# Shaping a minibinder against RecX

The starting design is a 70-residue minibinder that rests two helices against the regulatory protein RecX from Bacteroidota.

Target sequence: MSKPPYISYEAALAKLQSFCAYQERCHQEVRKKLMDLGVYGERLDEIVADLIEDNFLNEERFAHAFAGGKFRVKSWGRLRIQRELKAKNVSAYCIRKALKNELPEEEYFPKLLELLRKKNRLINKGDYYSRSKKLAQYAQYRGYESHLIWEAIKIVLNEEEEE

Starting binder: MSREEEIDARRLSTLRVLIERYAAAGGRARLLPDDPGEARLILPDGRERAVADMSLEEAVAEIERDARRR

Binder helix 1 runs from target Asn89 past Arg31 and along an acidic helix bearing Asp45, Glu46, Asp50 and Glu53. Helix 2 and the preceding loop reach target Ile52, Glu60 and Tyr93. All structures and outcomes here are computed, not measured.

## The middle of helix 1

The first edit, p.Glu20Gly, removes a negative charge lying near target Glu42. Against the starting design, the variant is predicted to bind about the same. Gly20 makes no lasting contact, and any relief from repulsion may be offset by glycine's poor fit in helices. The edit is not kept.

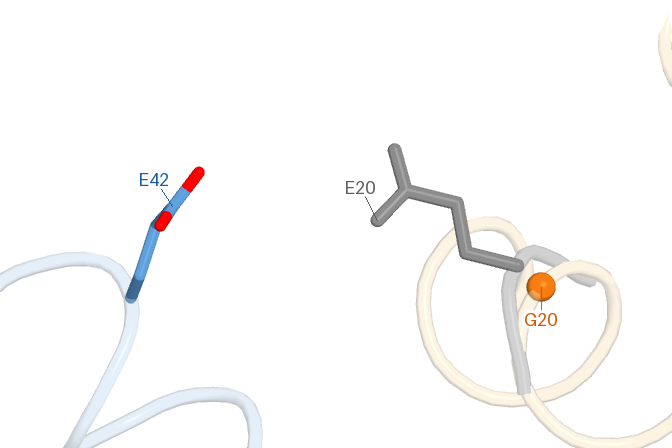
The p.Glu20Gly edit near target Glu42, with the old side chain gray, the new one orange and target residues blue. Only one of the repeated predictions is pictured each time, with dashes for its possible hydrogen bonds; a bond that most other predictions lack is treated as absent in the text.

Next, p.Thr14Ile replaces a threonine that hydrogen-bonds to target Arg31. Predicted affinity comes out ahead, making this the best design so far. Ile14 nestles against target Val48 and Ala49, suggesting that covering this nonpolar patch is worth more than the hydrogen bond.

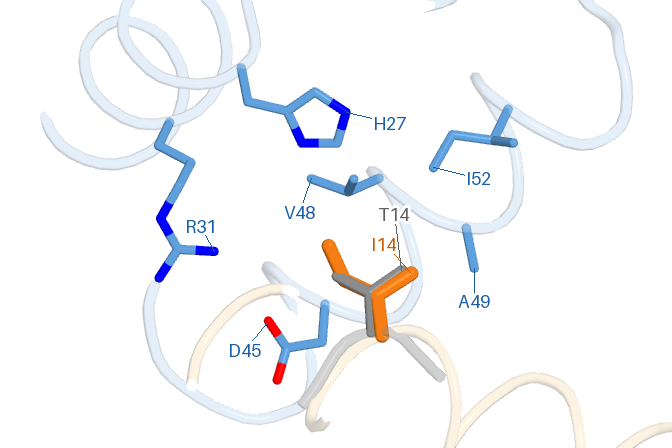
The p.Thr14Ile edit with target Arg31, Val48 and Ala49.

## Helix 2 and strand 3

The pair p.Arg49Val and p.Glu58Lys changes residues that both hydrogen-bond to target Tyr93; binder Glu58 also forms a salt bridge with target Lys97. The model estimates diminished binding, so both edits are dropped. Neither replacement holds a contact. Lost bonds or a positive charge near target Lys97 could be responsible, but the edits' effects cannot be separated.

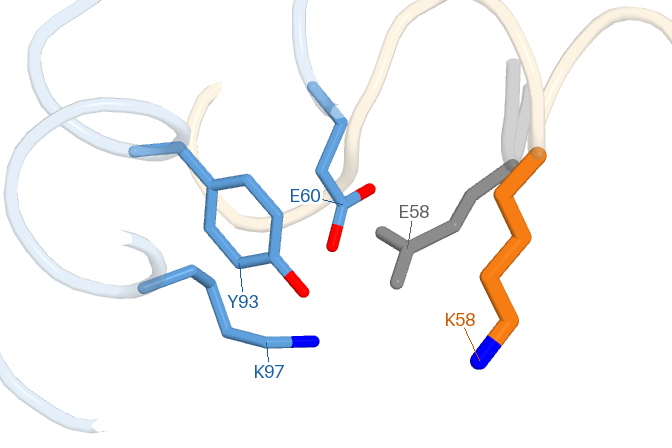
The p.Glu58Lys edit with target Glu60, Tyr93 and Lys97.

With p.Leu56Gln, a leucine resting on target Ile52 becomes polar. Carrying this edit, the binder is expected to fall far short of the best design so far, so leucine stays. Gln56 still meets Ile52 and adds a hydrogen bond to target His27, which probably cannot repay the cost of drawing an amide out of water.

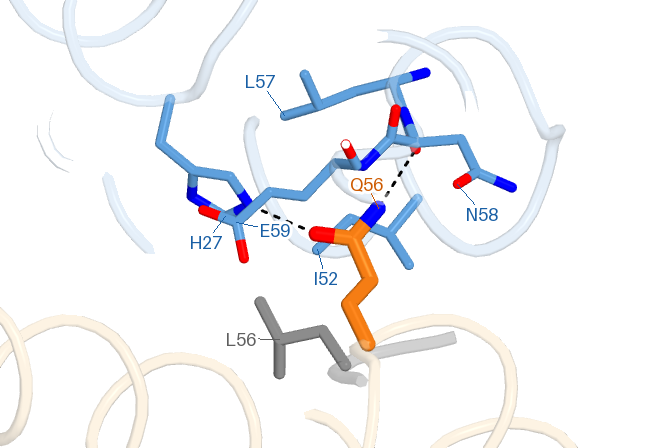
The p.Leu56Gln edit with target His27 and Ile52.

## Around target His27, Asp45 and Tyr93

The edits p.Arg10Tyr and p.Ser13His replace an arginine pressed against target Arg31 and a serine hydrogen-bonded to target Asp45. For this pair, predicted binding is higher, and both carry forward. Tyr10 lies against target His27 and Arg31 and hydrogen-bonds to the histidine, while His13 keeps the bond to Asp45 and adds packing. Less repulsion and a snugger fit are both plausible contributors.

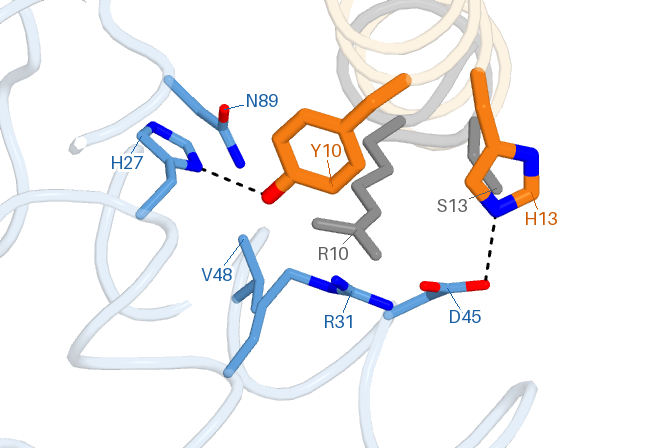
The p.Arg10Tyr and p.Ser13His edits with target His27, Arg31 and Asp45.

Then p.His13Tyr changes that new partner of target Asp45, while p.Arg49Glu replaces the arginine bonded to target Tyr93. This form grips less tightly in the model and is set aside. Tyr13 makes the same kinds of contact as histidine, and Glu49 loses Tyr93. Either the larger ring or the charge reversal could be the cost.

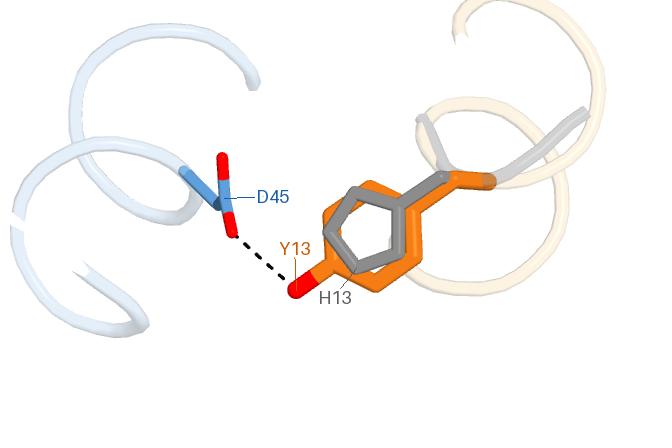
The p.His13Tyr edit beside target Asp45.

Another variant combines p.Asp53Met, at a loop residue grazing target Tyr93 and Arg96, with p.Leu56Arg, at the leucine now leaning on target His27. Versus the best design so far, it is predicted to bind far more weakly and is discarded. The binder shifts: Met53 reaches His27, Arg56 finds no stable partner, and hydrogen bonds from binder Arg49 and Ser55 disappear. Alongside the glutamine result, this suggests that position 56 needs a hydrophobic side chain, though methionine may share the blame.

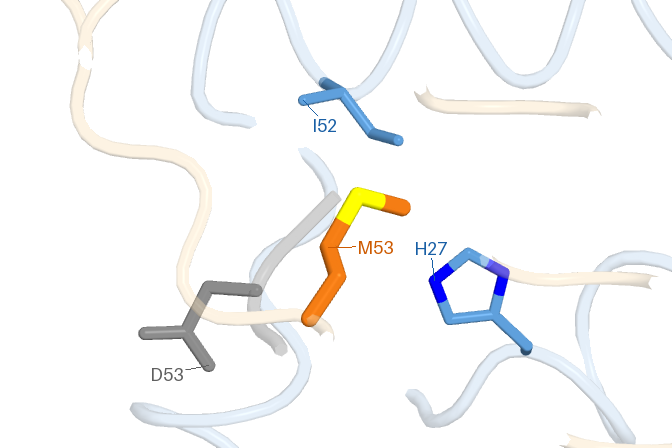
The p.Asp53Met edit with target His27 and Ile52, the old binder overlaid on the new pose.

The edits p.Met54Arg and p.Glu58Arg replace a methionine that brushes target Tyr93 and the glutamate engaging target Tyr93 and Lys97. Computed affinity comes out far behind, and neither is kept. The model cannot place this binder reliably, so repulsion from target Arg96 and Lys97 is only a guess at the cause.

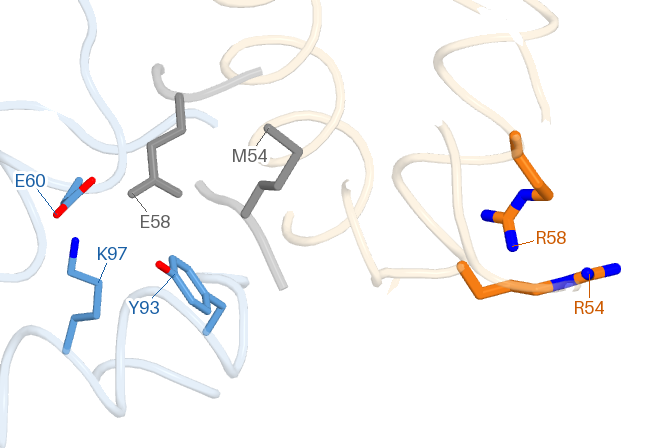
The p.Met54Arg and p.Glu58Arg edits overlaid on the earlier pose, with target Glu60, Tyr93 and Lys97.

## The ends of helix 1 and the target's Tyr93 patch

Now p.Arg3Lys alters a residue skimming target Lys86, Ala87 and Asn89, and p.Arg49Glu again replaces a partner of target Tyr93. The model estimates essentially unchanged binding, so neither is adopted. Lys3 touches Lys86 and hydrogen-bonds to Asn89, while Glu49 has no regular partner. Unless lysine is compensating, binder Arg49 looks dispensable, which casts suspicion on Tyr13 in the earlier pair.

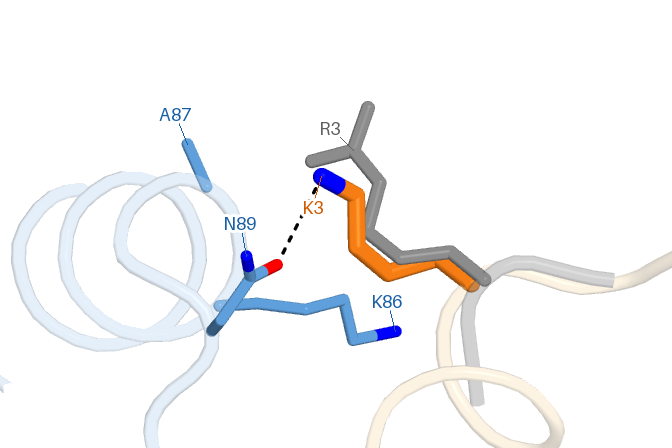
The p.Arg3Lys edit with target Lys86, Ala87 and Asn89.

The pair p.Ile7Phe and p.Ala25Arg enlarges an isoleucine touching target Asn89 and an alanine with no persistent contact. With both included, the binder is expected to outbind the best design so far, and it takes that place. Phe7 spreads across target His27, Gln28, Arg31 and Asn89, and Arg25 forms a salt bridge with target Glu53. Broader packing, charge pairing or both could explain the gain.

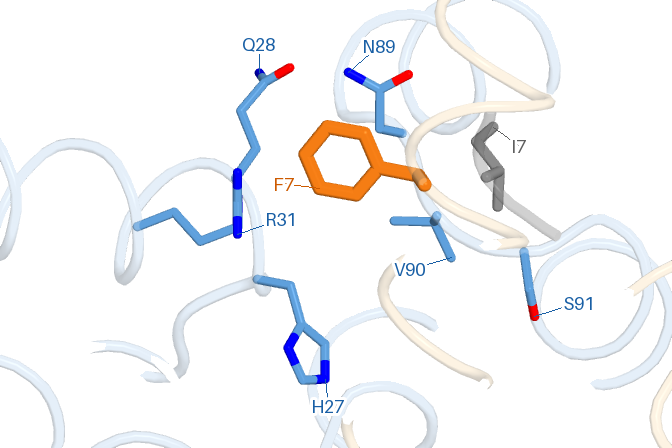
The p.Ile7Phe edit with target His27, Gln28, Arg31 and Asn89.

Next, p.Arg3Lys, at a residue now just reaching target Gln28 and Asn89, joins p.Glu58Ala, which trims the partner of target Tyr93 and Lys97. Predicted binding is steady, and neither edit carries forward. Lys3 only grazes Asn89, and Ala58 loses the glutamate's contacts. Those may have been offset by repulsion from target Glu60, so the earlier losses involving position 58 may reflect added positive charge or the accompanying edits.

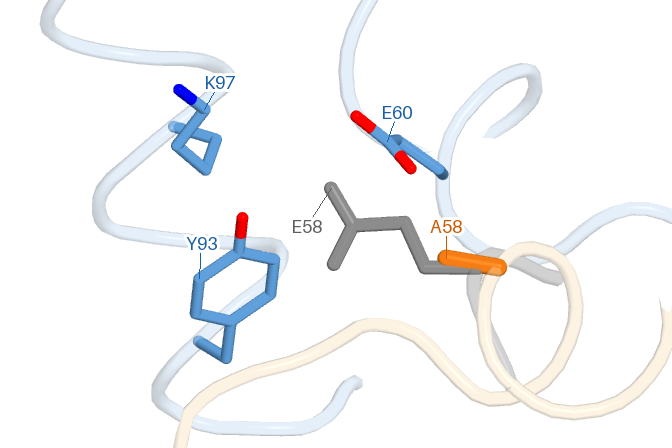
The p.Glu58Ala edit with target Glu60, Tyr93 and Lys97.

The edit p.Tyr22Val removes a ring that contacts and hydrogen-bonds to target Glu53, while p.Asp53Glu lengthens the loop residue near target Tyr93 and Arg96. This form is modelled to grip about as tightly and is not retained. Val22 loses contact, while the binder's new glutamate pairs with Arg96. The effects may cancel, or both may be small.

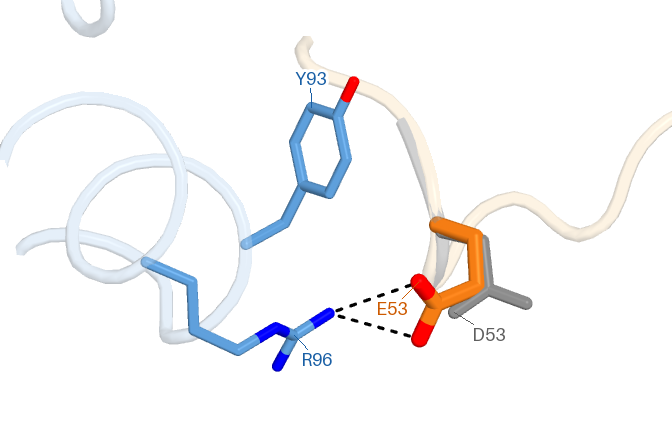
The p.Asp53Glu edit with target Tyr93 and Arg96.

## Along the target's acidic helix

In the next variant, p.Ile14Pro replaces the isoleucine now against target Asp45 and Val48, and p.Arg21Asp replaces an arginine bridging target Glu46, Asp50 and Glu53. Versus the best design so far, it is predicted to bind much more weakly and is rejected. No reliable bound arrangement emerges. Proline could disrupt helix 1, and aspartate would face an acidic cluster; either might suffice.

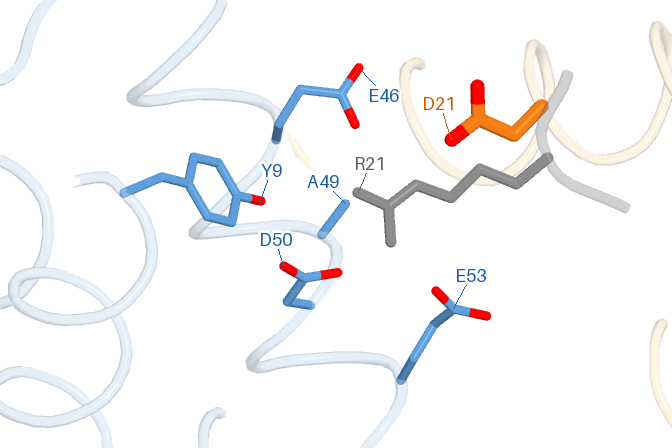
The p.Arg21Asp edit overlaid on the earlier pose, with target Glu46, Asp50 and Glu53.

The pair p.Ile14Ser and p.Leu18Ile changes that same isoleucine and a leucine covering target Ala49, Ile52 and Glu53. Predicted affinity comes out behind, so both are dropped. Ile18 keeps the leucine's partners, but Ser14 hardly reaches target Val48 and Ile52, and binder Tyr10 loses target His27. Lost hydrophobic bulk at position 14 is the likelier cause, consistent with isoleucine's advantage over threonine.

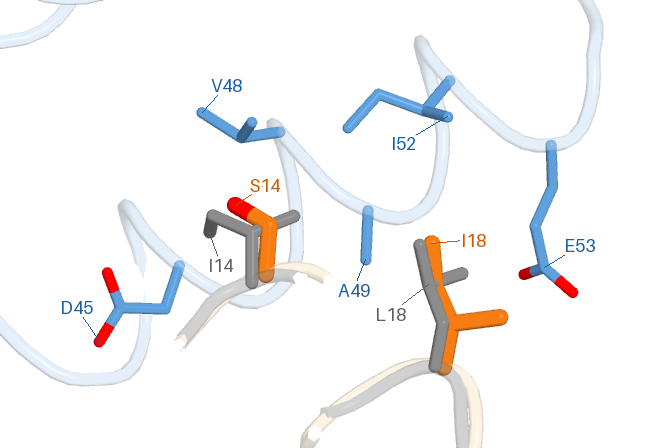
The p.Ile14Ser and p.Leu18Ile edits with target Val48, Ala49 and Ile52.

Then p.Arg21Tyr revisits the arginine in the acidic cluster, alongside p.Ser55Gln at a serine that hydrogen-bonds to target Glu60 and touches target Tyr93. The model estimates sharply diminished binding, and neither edit stays. The binder's placement is too uncertain to read contacts from. Losing the salt bridges is a plausible cause, as is crowding by the longer glutamine.

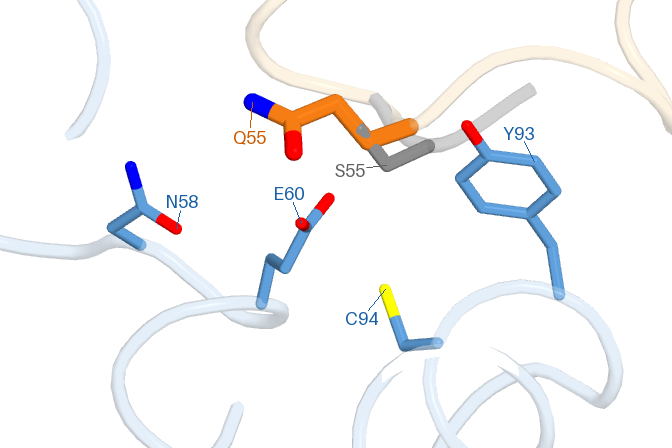
The p.Ser55Gln edit with target Asn58, Glu60, Tyr93 and Cys94.

On its own, p.Leu18Phe puts a ring where leucine meets target Ala49, Ile52 and Glu53. With it, the binder is expected to track the best design so far closely, so leucine remains. Phe18 touches the same residues, suggesting that this site accepts extra bulk without rewarding it.

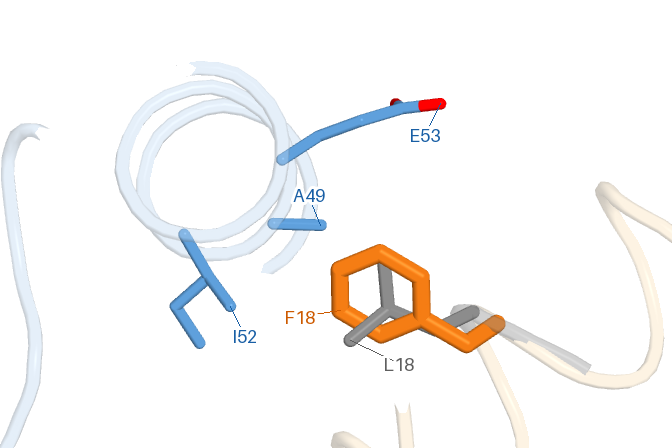
The p.Leu18Phe edit with target Ala49, Ile52 and Glu53.

## Around target Glu59

The edit p.Arg11Gln replaces an arginine that pairs with target Glu59, touches Ser91 and hydrogen-bonds to the Asn89 backbone. It comes with p.Asp53Val, at the fringe of target Tyr93 and Arg96. Predicted binding is far lower, and both are discarded. Gln11 manages only a hydrogen bond to Glu59, Val53 skims Tyr93, and binder Tyr22 and Arg49 lose hydrogen bonds. Arginine's charge and reach probably matter, although valine could also disturb the loop.

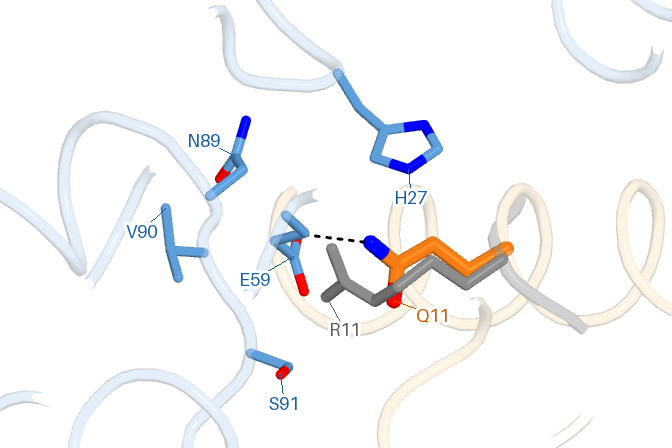
The p.Arg11Gln edit with target Glu59, Asn89 and Ser91.

The pair p.Arg3Asp and p.Glu57Ala changes an arginine at the edge of target Gln28 and Asn89, and a glutamate that lies on target Asn58 and bonds to the backbone of Glu59 and Glu60. This form grips about as tightly in the model and is not adopted. Asp3 and Ala57 make only glancing contacts, while binder Asp53 gains a salt bridge with target Arg96. That bridge and reduced repulsion from Glu60 may balance the lost bonds.

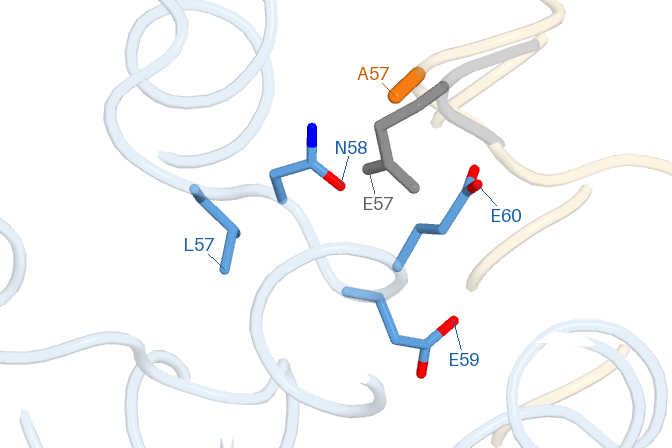
The p.Glu57Ala edit with target Asn58, Glu59 and Glu60.

## The whole interface

The best design overall carries p.Ile7Phe, p.Arg10Tyr, p.Ser13His, p.Thr14Ile and p.Ala25Arg. It is predicted to bind far better than the starting design, with a confidently modelled interface.

Final binder: MSREEEFDAYRLHILRVLIERYAARGGRARLLPDDPGEARLILPDGRERAVADMSLEEAVAEIERDARRR

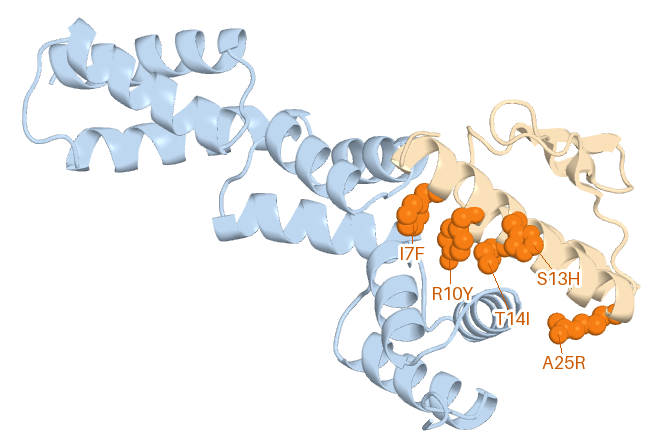
The final complex, with the target pale blue, the binder pale orange and side chains that differ from the start as orange spheres.

The predictions favor hydrophobic side chains at binder positions 14 and 56, facing target Val48 and Ile52; single edits support both. Position 18 accepts leucine or phenylalanine. Paired edits favor aromatic rings at positions 7 and 10, by target His27 and Arg31, and histidine at 13, by target Asp45. They also favor arginines at 11, 21 and 25, opposite target Glu59 and the acidic helix, though none is tested alone.

Binder positions 3, 20, 22, 49, 57 and 58 each tolerate some change, even where contacts vanish. The predictions argue most clearly against polar residues at 14 or 56. With less certainty about the individual edits, they also disfavor proline within helix 1, giving up the arginine at 11 or 21, and placing a positive charge at 58, beside target Lys97.